Student: The target is a DUF6957 domain-containing protein from Pseudomonas, with this sequence: MTMELLPFFEMISLEGQSMAGASSRAASAIEQKLRASGKPWCAVSGWVLIDMVSPDGAVPLPEPMLPMIMYAHHVQIDNSHRLRGGDSVMSGFATSYNQDGVFETAGTIYILMGRGFRKEADASVVRAAQLRLSDTTLTS

The starting minibinder is: SEEEMYLEITRSYINELIYMANELLADSFWRRKNMPGEKEHYSKLIAYLQRKKRSLQRMLAETEEKLRQ

A model of the two together, with the target as the first chain:
Amino acid sequence: MTMELLPFFEMISLEGQSMAGASSRAASAIEQKLRASGKPWCAVSGWVLIDMVSPDGAVPLPEPMLPMIMYAHHVQIDNSHRLRGGDSVMSGFATSYNQDGVFETAGTIYILMGRGFRKEADASVVRAAQLRLSDTTLTS
Amino acid sequence: SEEEMYLEITRSYINELIYMANELLADSFWRRKNMPGEKEHYSKLIAYLQRKKRSLQRMLAETEEKLRQ
Repeated sequence: MTMELLPFFEMISLEGQSMAGASSRAASAIEQKLRASGKPWCAVSGWVLIDMVSPDGAVPLPEPMLPMIMYAHHVQIDNSHRLRGGDSVMSGFATSYNQDGVFETAGTIYILMGRGFRKEADASVVRAAQLRLSDTTLTS
Repeated sequence: SEEEMYLEITRSYINELIYMANELLADSFWRRKNMPGEKEHYSKLIAYLQRKKRSLQRMLAETEEKLRQ
């Protein structure tokens, strides 16, 4: 039972390729723009980007979805009103990601605050984690 | 301050990950002792988890040092 958590522990660990995210100043500017847009958004910290890989190379997803998700250990600001402060979150599949620290899914925009990481995980591990952990864009 | 709040939150994450590493280590030690055909596998896993834990502990120490400043 506990060994079933090993792939998840590896997936969410704060290590991998070091990535820059949004500074506090840049995040405030992004938040101001997003408040006007009406799309749900969250500011998160302690985040990792997870590229999904498969032994056969293909990860079938409908466009415009990319084989990438985000996990964050802390939700700092939640404009979607679906999370309690301090919650961790696992995103749905990205529809876009940029170097300014904006990670967008179909339902939610995530502002990636501060430094984070980028790593790969097997698609089966990611899908199992999505089923086990409620995603803020997919839960009530 | 905002930086202090960020550092306190970071400390909390790192402690959570250390807790998970400790749980996995405890289970791995038990399996190494009780599953003799898999002793080499769990010895390698223990070494790996110990390295991960040490890295997390260094990050924790750096975070705590910044909080003291």

All structures and effects discussed here come from computation, not from experiment.

In the first step, is the binder mutation L49->W likely to harm binding?

Tutor: Yes, it is predicted to be very harmful. L49, in the binder's second helix, rests against the target's F9. With tryptophan, no reliable bound arrangement emerges, perhaps because the large ring cannot fit where leucine does. The starting design remains the incumbent.

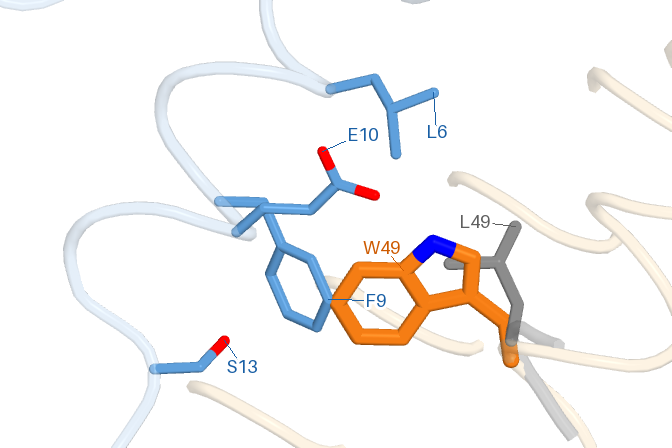
L49->W laid onto the earlier pose, with the old side chain gray, the new one orange and target residues L6, F9, E10 and S13 blue. These views use one predicted model apiece and draw its polar contacts as dashes; only those that persist from model to model count as bonds in the text.

Student: What is the expected outcome of M5->E relative to the incumbent?

Tutor: Likely improved, and this becomes the incumbent. M5, in the first helix, only grazes the target's Q76, and glutamate makes no lasting contact. The contacts do not explain the gain, though a charged side chain may suit a largely exposed position.

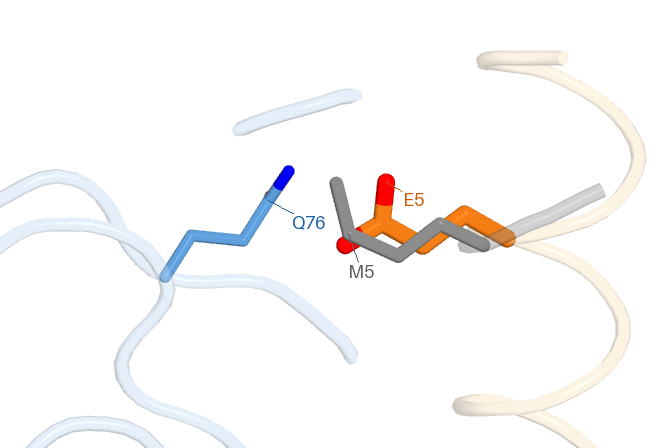
M5->E beside the target's Q76.

Student: Would R31->V be worth keeping?

Tutor: No, predicted binding declines sharply. R31, in the first helix, lies against the target's M3, and with valine the complex cannot be placed with confidence. Arginine's long stem may provide reach that valine lacks.

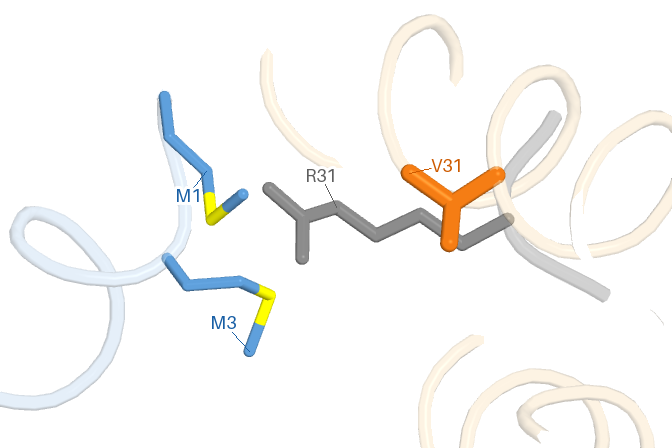
R31->V near the target's M1 and M3.

Student: Should I expect Y6->E to boost binding?

Tutor: Yes, a large boost is likely. Y6, early in the first helix, merely brushes the target's S45 and R115. Glutamate hydrogen-bonds to the target's Q76, and its charge plausibly suits the nearby arginine. Although binder Y48 loses its hydrogen bond to target E10, the incumbent now carries M5->E/Y6->E.

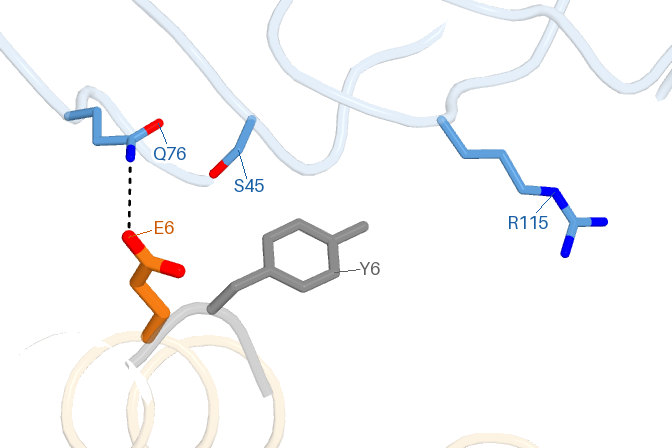
Y6->E with the target's S45, Q76 and R115.

Student: Is Y48->E likely to be harmful?

Tutor: Yes, severely so in the prediction. Y48, in the second helix, still leans on the target's E10, whereas the variant has no dependable docking position. Glutamate would remove the ring and bring like charges together, either of which could hurt.

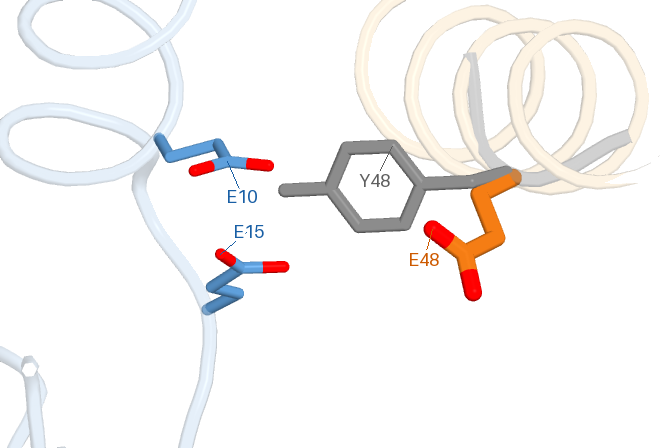
Y48->E laid onto the earlier pose, near the target's E10 and E15.

Student: How should K52->L compare with the incumbent?

Tutor: Binding is likely much impaired. K52, in the second helix, touches the target's F9 and forms a salt bridge with its E15. The leucine variant finds no convincing pose, which suggests that a hydrophobic side chain cannot replace the charge pairing.

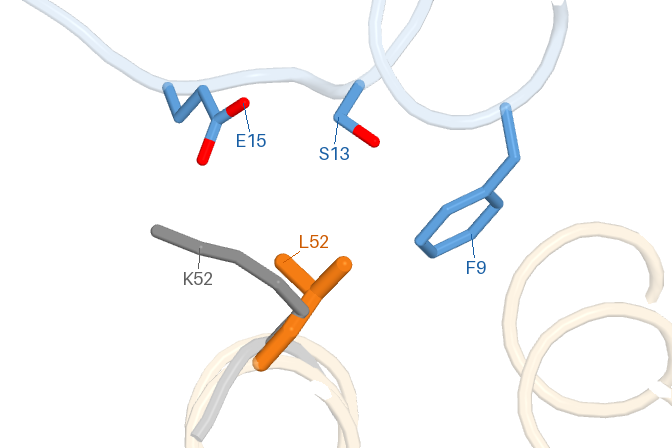
K52->L laid onto the earlier pose, near the target's F9, S13 and E15.

Student: If M59->W were adopted, would it be worth keeping?

Tutor: No, computed binding falls steeply. M59, late in the second helix, contacts the target's L14 and F117, but tryptophan keeps only L14. Binder L17 also loses target I12, and binder L24 loses target T2 and M3. The bulky ring may shift the binder, at a cost that new hydrogen bonds to the target's H73 and E10 do not repay.

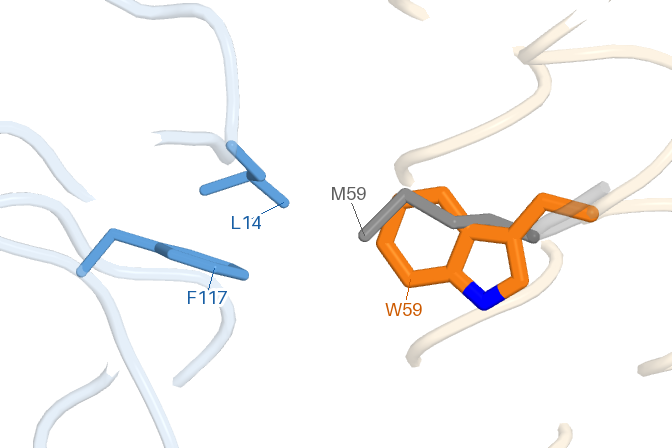
M59->W with the target's L14 and F117.

Student: Should I expect a boost from K52->V?

Tutor: No, expect a large decline. As with leucine, the salt bridge to the target's E15 is impossible and no trustworthy complex appears. The two results point to a need for lysine's charge, its reach, or both.

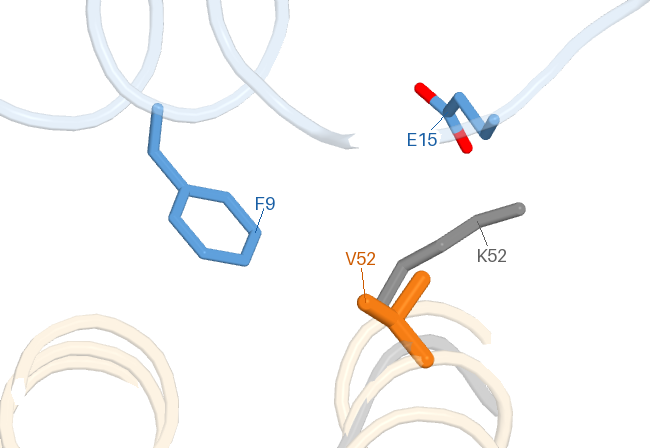
K52->V laid onto the earlier pose, near the target's F9 and E15.

Student: Is M20->I likely to hurt binding?

Tutor: Yes, it is likely harmful. From the middle of the first helix, M20 spreads across F8, F9 and I12 on a target helix. Isoleucine retains only F9, although binder Y13 gains contact with target H74. A shorter, branched side chain probably cannot follow this surface as flexible methionine does.

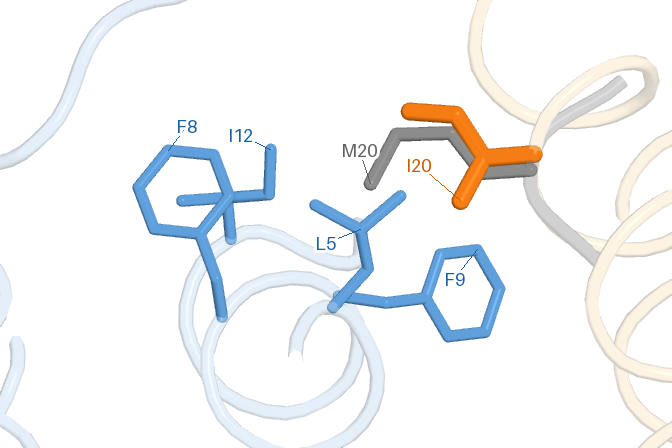
M20->I facing the target's L5, F8, F9 and I12.

Student: What outcome is expected for Y13->S?

Tutor: Likely far weaker binding than the incumbent's. Y13, in the first helix, nestles among the target's L14, G46 and H73. Serine reaches only H73, and binder L49 loses target F9. Despite new contacts with the target's S13 and E10, the space left by the ring seems costly.

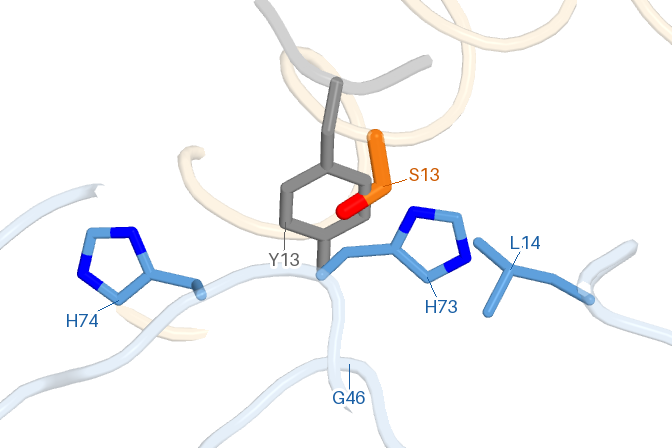
Y13->S with the target's L14, G46, H73 and H74.

Student: Would L17->F be worth adopting?

Tutor: No, modelled binding drops heavily. L17, in the first helix, is surrounded by the target's F9, I12, L14 and H73. Phenylalanine is hydrophobic too, but yields no credible pose, so its ring may be the wrong size or shape.

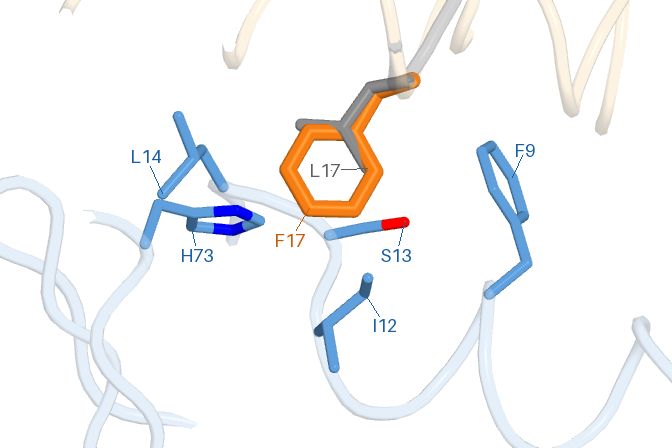
L17->F laid onto the earlier pose, among the target's F9, I12, S13, L14 and H73.

Student: Should M59->R boost binding?

Tutor: No, expect a steep decline. Arginine stays against the target's L14 and hydrogen-bonds to its backbone, but loses target F117, while binder L24 loses target M3. Tryptophan gives up those contacts too, so methionine's fit may matter more than an added hydrogen bond.

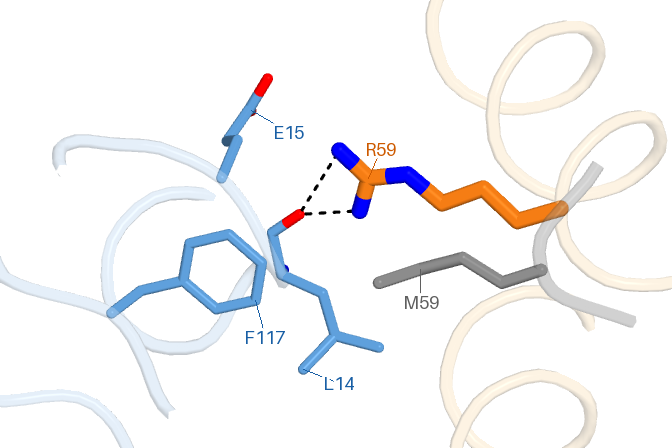
M59->R with the target's L14, E15 and F117.

Student: Is S28->M likely to be harmful?

Tutor: Yes, the predicted harm is large. S28, in the first helix, just skims the target's M3. Methionine finds no stable partner, and binder L24 and D27 both lose M3. A larger side chain here may push that part of the target away.

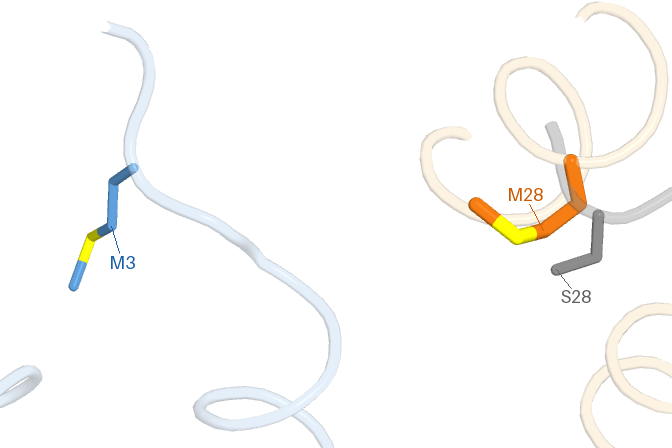
S28->M near the target's M3.

Student: How is L24->V expected to compare with the incumbent?

Tutor: Likely impaired. L24, in the first helix, covers the target's T2, M3, L5, L6 and F9. Valine holds only L5 and L6, and binder D27 loses M3 as well. Contacts gained with the target's H74 and E10 apparently cannot offset the shorter reach.

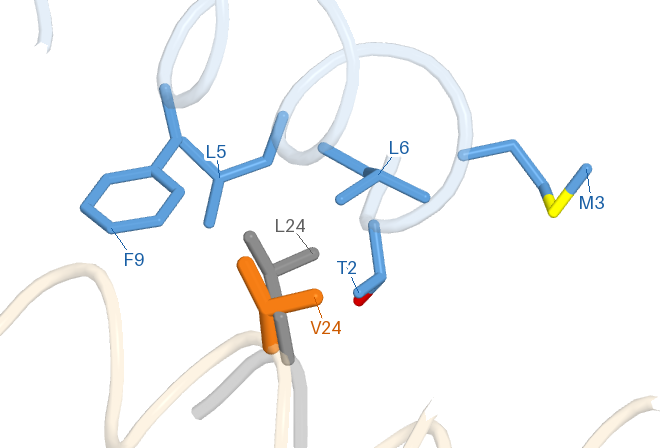
L24->V facing the target's T2, M3, L5, L6 and F9.

Student: Would S28->W be worth keeping?

Tutor: No, predicted binding declines, though less than with methionine. Tryptophan reaches the target's L6, which may soften the loss. But binder L24 and D27 again lose target M3, and L24 also loses target F9. Both mutations suggest that a small residue here lets its neighbors sit well.

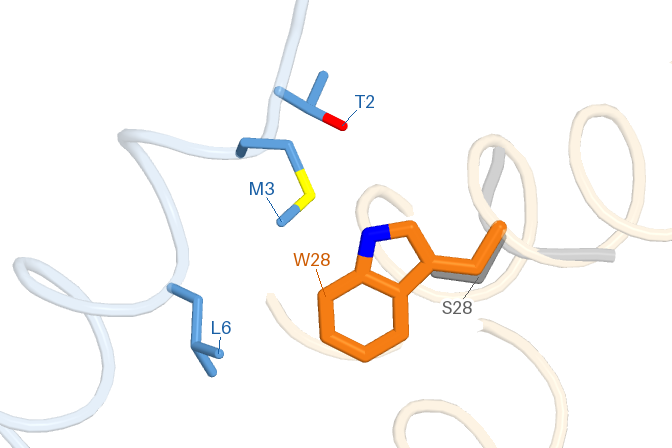
S28->W near the target's T2, M3 and L6, with the old binder laid onto the new pose.

Student: Should I expect L17->T to boost binding?

Tutor: No, a large decline is likely. Threonine only brushes the target's F9 and H73 and gives up its I12 and L14. Binder M59 also loses L14, and binder L24 loses target M3. Threonine is probably too small and polar to fill leucine's place.

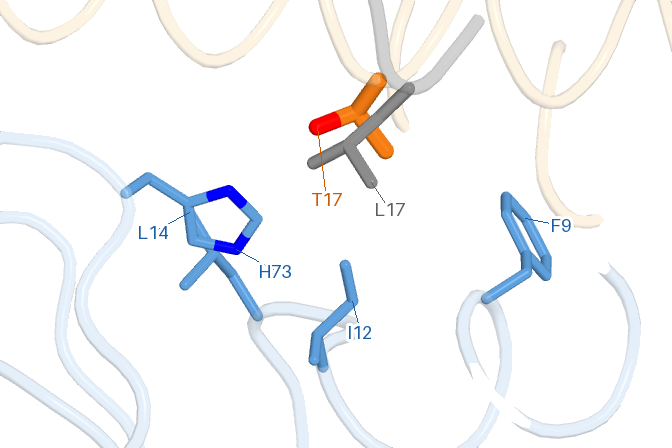
L17->T among the target's F9, I12, L14 and H73.

Student: Is L17->H likely to do harm?

Tutor: Yes, it is likely harmful, though less so than phenylalanine or threonine. Histidine keeps the target's F9 and I12 and adds its S13, but loses its L14 and H73. The surroundings rearrange, with binder Y13 trading target G46 for a hydrogen bond to the backbone of L14, and binder M20 losing target F8. Leucine's shape appears to fit better than any of these replacements.

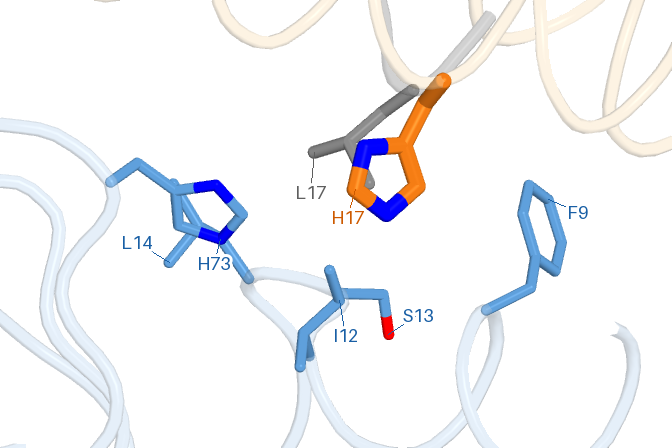
L17->H among the target's F9, I12, S13, L14 and H73.

Student: What is the expected outcome of E16->L?

Tutor: Likely improved, and it joins the incumbent. E16, in the first helix, has no persistent target contact, whereas leucine settles against H73 on a target strand, plausibly covering the ring with nonpolar surface. Binder E2 gains a hydrogen bond to target S24, binder E6 gains one to the backbone of target R115, and binder I9 meets target S45. These gains seem to outweigh binder L17 leaving H73 and binder Y48 no longer resting on target E10.

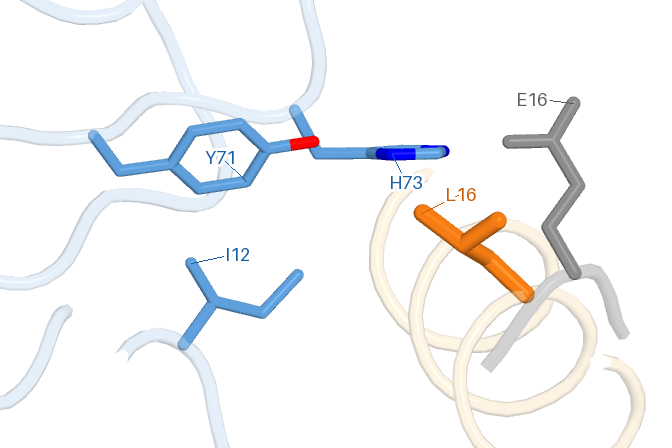
E16->L near the target's I12, Y71 and H73.

Student: If R31->Q were adopted, would it be worth keeping?

Tutor: No, predicted binding declines sharply. Glutamine fails to hold the target's M3, while binder L24 loses target T2 and M3, and binder D27 loses T2. Together with valine, this suggests that arginine's length or charge helps secure this end of the interface.

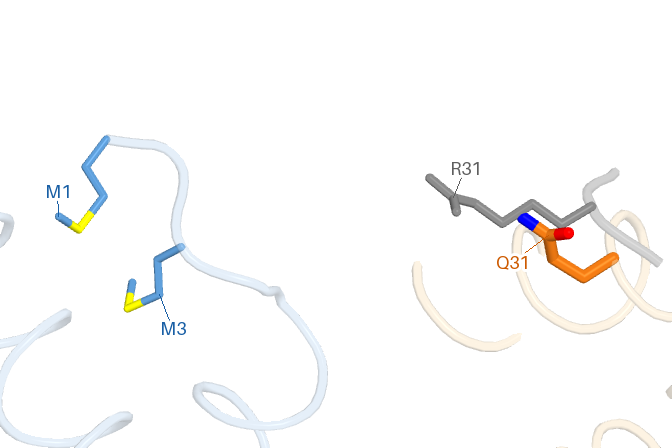
R31->Q near the target's M1 and M3.

Student: Which design comes out best overall?

Tutor: The one carrying M5->E/Y6->E/E16->L, which is predicted to bind far better than the start, with a confidently modelled interface. Its sequence is: SEEEEELEITRSYINLLIYMANELLADSFWRRKNMPGEKEHYSKLIAYLQRKKRSLQRMLAETEEKLRQ

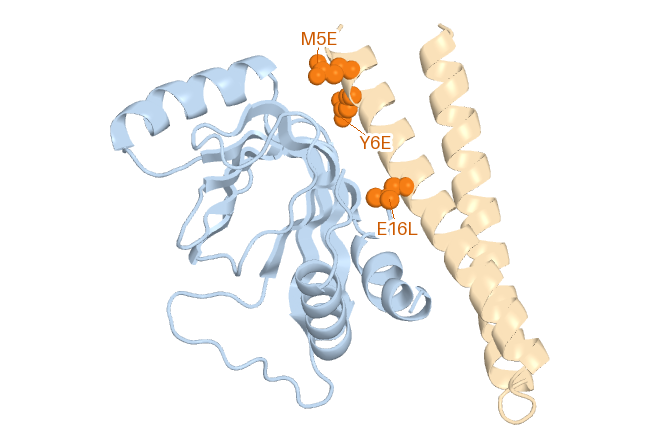
The final complex, with the target pale blue, the binder pale orange and the side chains of M5->E/Y6->E/E16->L as orange spheres.

Student: What does this target want from a binder?

Tutor: The predictions favor well-fitted hydrophobic side chains against the target's N-terminal helix, centered on its F9. On the binder, that means leucine at 17, 24 and 49 and methionine at 20. Next to this core, they favor binder Y13 among the target's L14, G46 and H73, binder L16 on H73, and binder M59 on L14.

Around the edges, they favor complementary polar groups. In the final model, binder E6 forms a salt bridge with target R115, binder K52 forms one with target E15, and binder Y48 hydrogen-bonds to target E10. Binder R31 is preferred beside target M3, and glutamate suits binder position 5 without making a steady contact.

The predictions disfavor shortening binder residues 13, 17, 20, 24 or 31, putting large rings at 17, 49 or 59, and enlarging S28. They also argue against arginine at 59, an acid facing the target's E10, and removing the positive charge opposite its E15. The predicted gains all come from positions that initially make little or no contact, while every tested replacement of an established contact fares worse.